Side-chain substitutions in a minibinder for 4-oxalocrotonate tautomerase

The starting design was an 82-residue minibinder that lay edge to edge with a strand of its target, the bacterial enzyme 4-oxalocrotonate tautomerase. All structures and binding effects described here were computed, not measured.

Target sequence: MPEVIVNMVAGRTDDQKKGMMFDITQALVKNLGVDAEVVTVQINEAPLTHKMKGGKTFLERKAAAK

Starting design: LSFEMVFALSGDGTASVEADGNTVIVRAEAGDDLLEIIVRYDDDNLLIIIAVDGIADDLPLTVRIRVYQDEDGNLQADVTLN

Structure prediction before any mutation:
Amino acid sequence: MPEVIVNMVAGRTDDQKKGMMFDITQALVKNLGVDAEVVTVQINEAPLTHKMKGGKTFLERKAAAK
Amino acid sequence: LSFEMVFALSGDGTASVEADGNTVIVRAEAGDDLLEIIVRYDDDNLLIIIAVDGIADDLPLTVRIRVYQDEDGNLQADVTLN
């Protein structure tokens, strides 16, 4: 039973996230020959202030990148 | 087991693969974008954990990841950047 967990920072629209989960499901159906019903996909979002790389939050990193 | 995943990242990037029996870890980095994929497969249990961190909307780098079991049953991955 395939289980997919996607961890990402917040900022994408609901439509983008739904589209991503659907595409992941269809890829597994196609490549593994499983029924879509047995595939689960979950997105975990972190606010930009709750994820850090190199000692800076992603909010700080986004501000620096302009 | 054999499947392929395709991701879009911003900018030029690098990628690495670590494989250990029933686990594969793929990491790709392009500018401030980070992609990490952990695949674990034993018998009929498949778990895929994807970490995607990016702040840009224009995503010129395509990361193609093919995950498969080799002839000894060990999980492997091939990564292509273009």

The binder's fifth strand formed the seam, with L46, I48, I50 and V52 making backbone hydrogen bonds along target E3, I5 and N7. Binder L1 and F3 rested against a target helix around L32, while binder E29, D32, D53 and D57 formed salt bridges with target K53, R61, K51 and R12, respectively. Each candidate was made from the best design so far and compared with it.

1. D57->G removed the binder loop side chain that paired with target R12. The substitution was predicted to be tolerated, with no real change, and was not kept. Glycine made no lasting contact, while binder I48 picked up target L28. The salt bridge appeared dispensable.

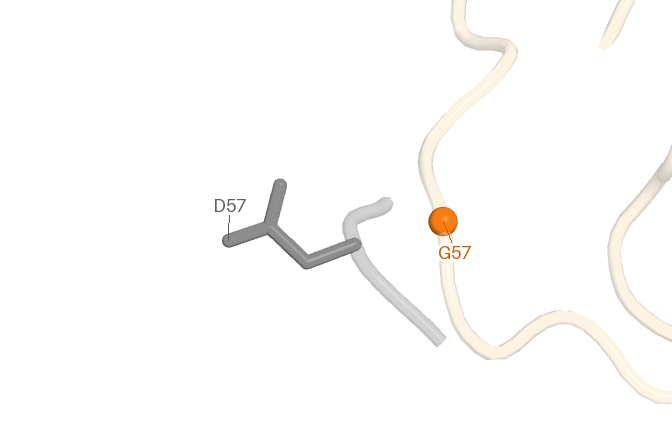
D57->G with the old binder laid onto the new pose, the old side chain gray and the new orange; target residues, blue in the close-ups, are too distant to appear here. The close-ups each come from a single predicted structure, whose polar contacts are dashed; only those that persist from model to model count as bonds in the text.

2. I50->W put tryptophan on the pairing strand, where isoleucine lay against target V4 and V6. This was predicted to be damaging. No reliable pose emerged, so crowding of the seam by the large ring is only a plausible explanation.

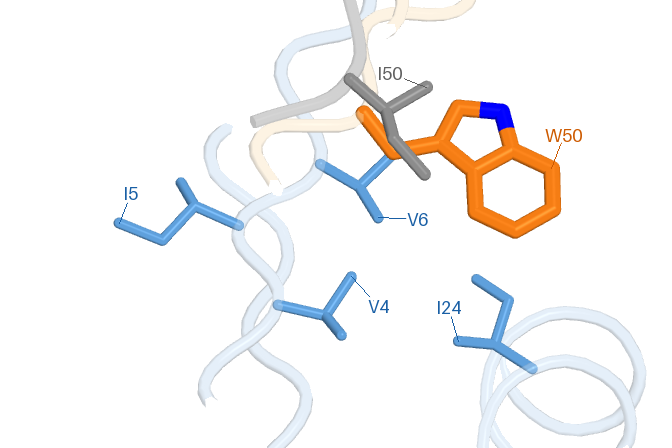
I50->W beside target V4, I5, V6 and I24.

3. I48->R replaced a residue that touched target V4 and bonded through its backbone to target E3 and I5. Arginine was predicted to be damaging, and the binder could not be placed with confidence. A charged group probably suited this nonpolar patch poorly.

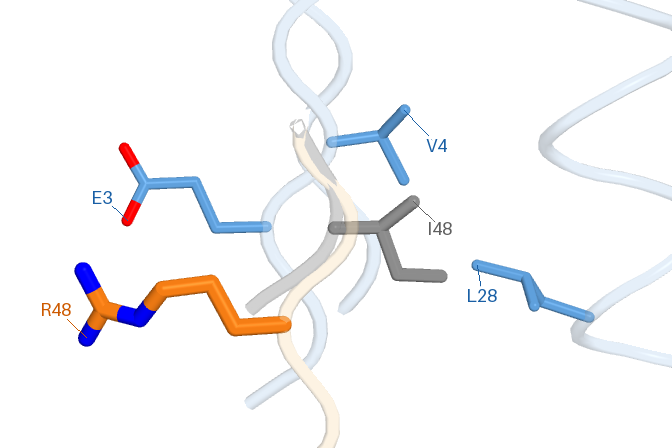
I48->R with target E3, V4 and L28.

4. E71->D shortened an acidic binder loop residue that had no steady contact with the target. The candidate was predicted to be neutral and was not carried forward. Aspartate also stayed out of the interface, which likely explains the indifference.

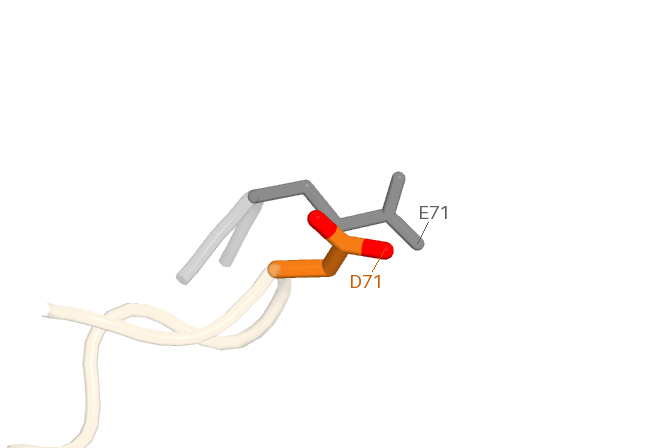
E71->D, with no target residue near enough to draw.

5. I48->D placed a negative charge where isoleucine met target V4. It was predicted to be severely damaging, and no dependable pose was found. Since both charges fared badly here, the likely problem was the cost of taking a charged group out of water and into a hydrophobic site. Aspartate also tends to fit strands poorly.

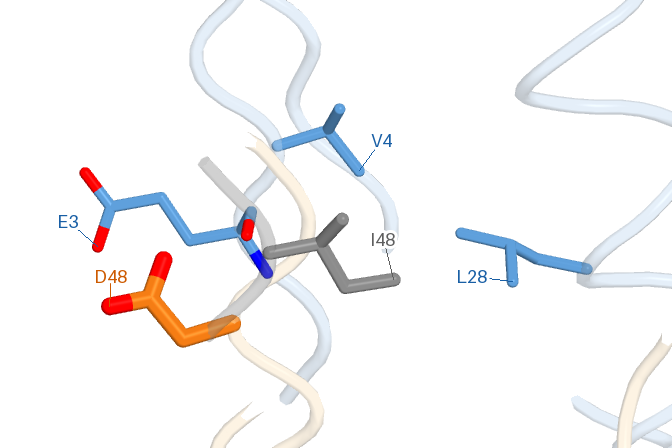
I48->D laid onto the earlier design's pose, near target E3, V4 and L28.

6. D32->P changed the binder loop residue that formed a salt bridge with target R61. Proline was predicted to be tolerated, without enough difference to be kept. It leaned on target A65 instead, so either that contact compensated or the charge pair had contributed little.

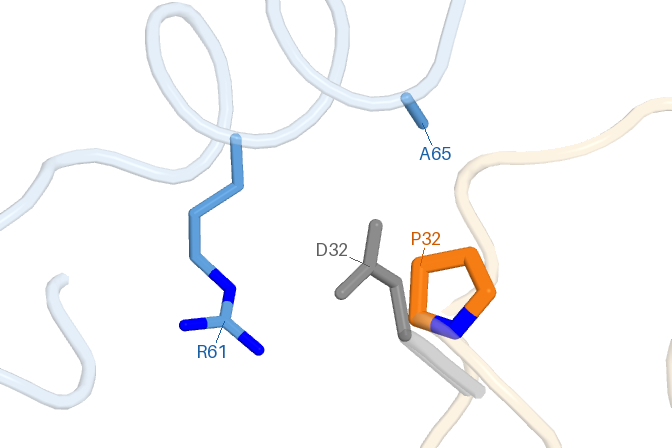
D32->P next to target R61 and A65.

7. I50->V trimmed one carbon from the side chain lying on target V4 and V6. This was predicted to be tolerated, leaving the starting design in place. Valine kept the backbone bonds and the contact with target V6, and binder F3 and I48 reached target L28. A compact, branched hydrophobe seemed sufficient.

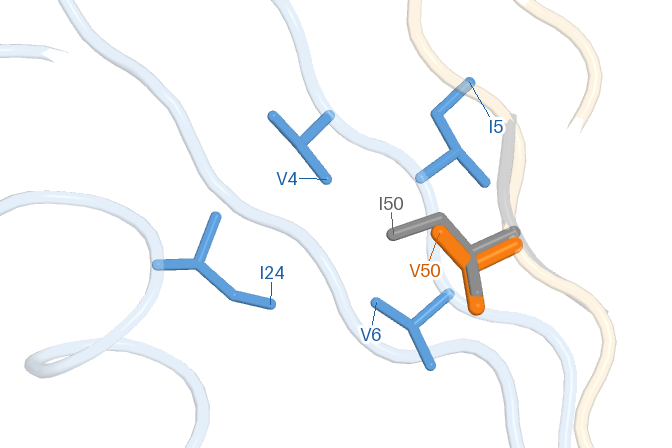
I50->V among target V4, I5, V6 and I24.

8. I50->H exchanged the same isoleucine, against target V4 and V6, for a polar ring. The substitution was predicted to be damaging and left the binding arrangement uncertain. Taken with tryptophan and valine, it suggested a site better suited to aliphatic side chains than to rings.

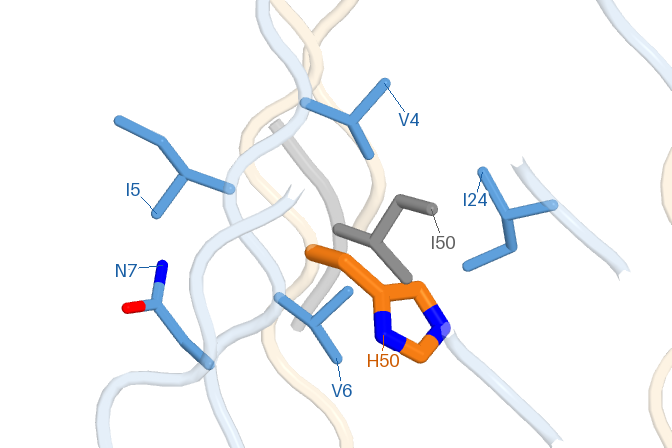
I50->H with target V4 through N7 and I24.

9. L47->P put proline into the pairing strand, where leucine touched target E3. It was predicted to be damaging, with no trustworthy pose. Proline lacks a backbone amide hydrogen and restricts the chain's shape, so it may have distorted the strand.

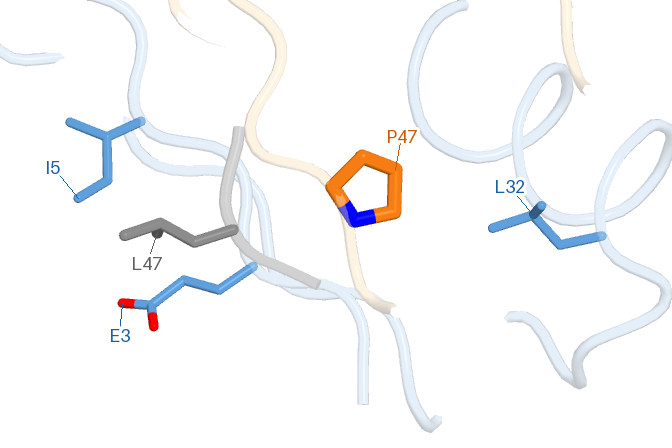
L47->P laid onto the earlier design's pose, with target E3, I5 and L32.

10. A56->R lengthened a binder loop residue whose backbone hydrogen-bonded to target R12. The predicted effect was negligible, and alanine stayed. The new arginine only grazed target R12, while binder I48 met target L28. As with D57->G, the loop's exact hold on that residue seemed unimportant.

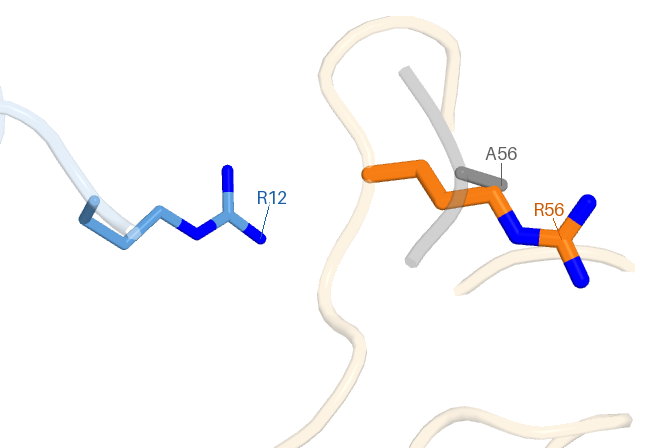
A56->R near target R12, with the old binder laid onto the new pose.

11. A51->N added an amide on the pairing strand, where alanine scarcely reached target N7. It was predicted to be strongly advantageous and became the best design so far. The asparagine hydrogen-bonded to target N7, probably reinforcing the backbone pairing with a side chain long enough to span the seam.

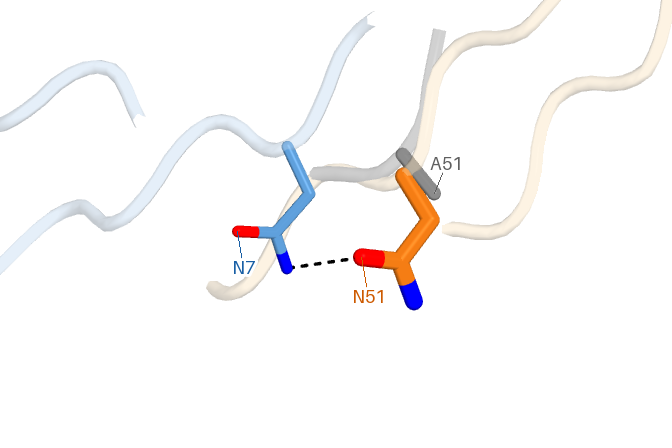
A51->N opposite target N7.

12. M5->L altered a residue in the binder's first strand that had no consistent target contact. Leucine was predicted to be advantageous and was carried forward alongside N51. It only brushed target A27, so the contacts do not readily explain the gain.

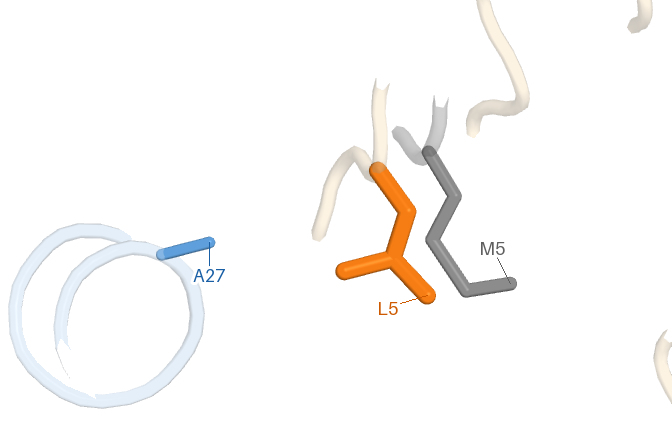
M5->L near target A27.

13. L9->P introduced proline into the binder's first strand, at a position without stable target contacts. This was predicted to be damaging. Proline made none either, which suggests an indirect effect on the binder's own sheet.

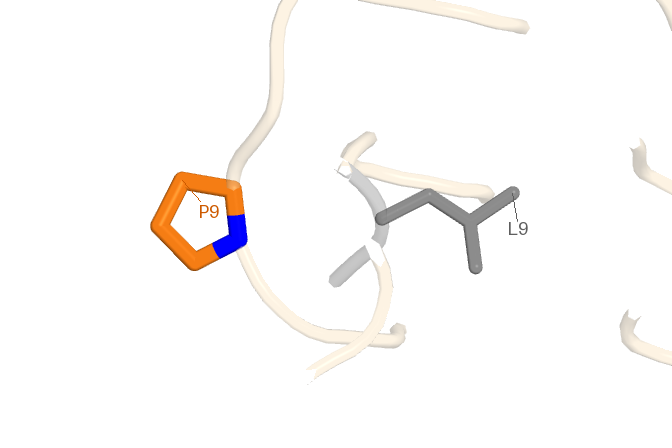
L9->P with the old binder laid onto the new pose and no target residue within drawing distance.

14. V52->L enlarged a residue that held target N7 through a backbone hydrogen bond. The substitution was predicted to be tolerated but no better, and was not retained. Leucine preserved the bond and also touched target M8, a contact that apparently added little.

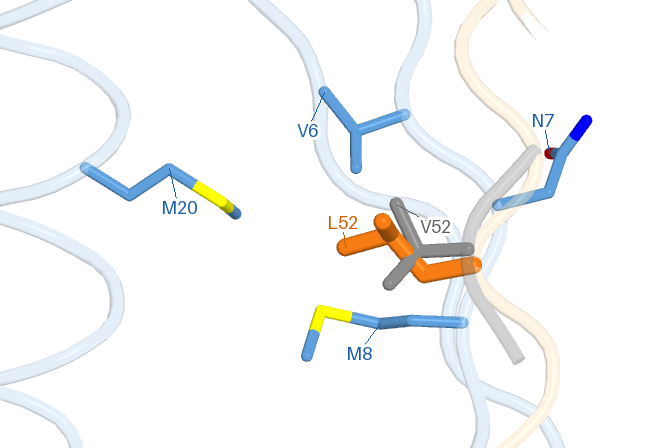
V52->L with target V6, N7, M8 and M20.

15. V52->Y replaced that same valine, backbone-paired with target N7, with an aromatic residue. Tyrosine was predicted to be advantageous and joined the best design so far. It kept the bond and settled against target M20, in a helix. Binder F7 also met target M20, binder L34 met target K53, and binder D53 bonded to the backbone of target V9. Reaching the helix, which leucine had not done, may have seated the binder more snugly.

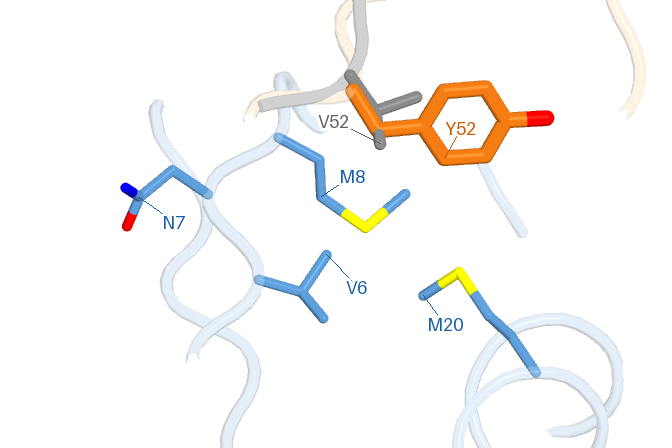
V52->Y with target V6, N7, M8 and M20.

16. D44->R reversed the charge of a binder loop residue that shared a backbone hydrogen bond with target M1. It was predicted to be tolerated, without benefit, and was set aside. Arginine kept only a faint contact there, suggesting that this end of the seam could loosen at little cost.

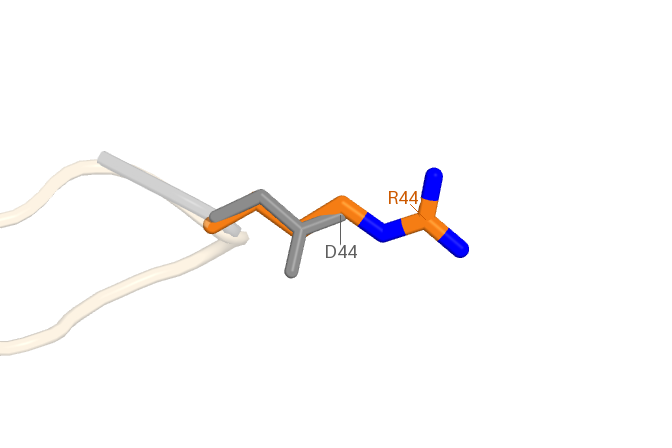
D44->R, with no target residue close enough to show.

17. L5->Y put a large ring where leucine lightly touched target I24 and A27. The change was predicted to be severely damaging. Tyrosine pressed against both residues, but binder F7 lost target M20, and the backbone bond to target R12 moved from binder A56 to G54. The ring may have wedged against the helix and shifted the binder, so closer local contact need not mean a better fit.

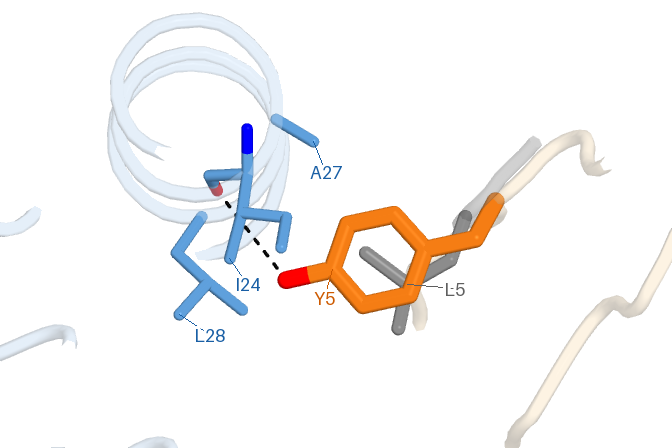
L5->Y beside target I24, A27 and L28.

18. D53->L removed an aspartate that lay against target V9, K51 and F58, forming a salt bridge with the lysine and a hydrogen bond to the valine's backbone. Leucine was predicted to be damaging. It still touched target K51 and F58, but nonpolar packing apparently could not replace the polar interactions.

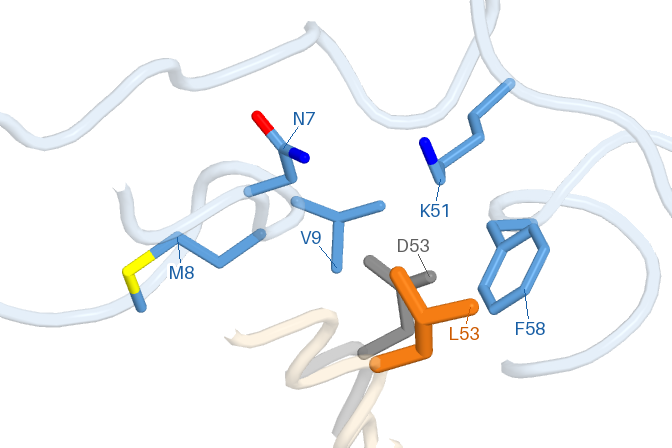
D53->L with target N7, M8, V9, K51 and F58.

19. N51->Y replaced the asparagine that hydrogen-bonded to target N7. Tyrosine was predicted to be tolerated, performing about equally, so asparagine remained. The ring rested on target N7 instead, implying that reaching this residue mattered more than the particular hydrogen bond.

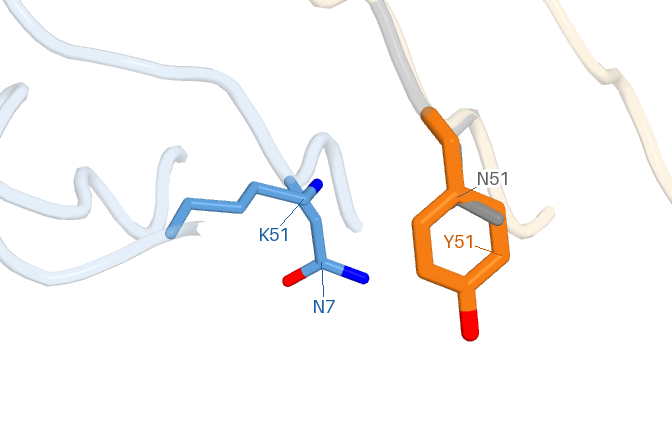
N51->Y next to target N7 and K51.

The best design overall was candidate 15, carrying M5->L/A51->N/V52->Y. Together these substitutions were predicted to be strongly advantageous over the start, and the interface was modelled with confidence.

Final design: LSFELVFALSGDGTASVEADGNTVIVRAEAGDDLLEIIVRYDDDNLLIIINYDGIADDLPLTVRIRVYQDEDGNLQADVTLN

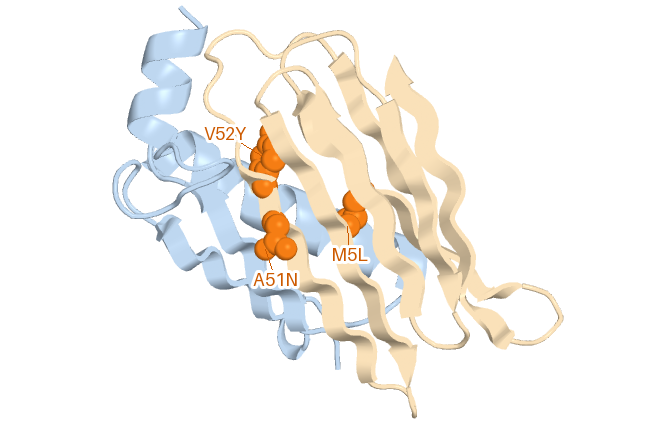
The final complex, with the target pale blue, the binder pale orange and the side chains from M5->L/A51->N/V52->Y as orange spheres.

Against this target, the predictions favored a binder with an unbroken strand from positions 46 to 53, paired with the target's backbone from E3 to N7. Compact hydrophobes suited the patch around target V4 and V6: isoleucine at binder position 48, and isoleucine or valine at 50. Binder position 51 did best with a side chain that reached target N7, either asparagine or tyrosine; 52 with tyrosine extending to target M20; and 53 with aspartate engaging target K51 and V9. Facing the target helix, binder position 5 favored leucine.

The predictions disfavored charge at binder position 48, tryptophan or histidine at 50, tyrosine at 5, leucine at 53, and proline at strand positions 9 and 47. The binder loops were more forgiving, with positions 32, 44, 56 and 57 each giving up a polar contact at little predicted cost.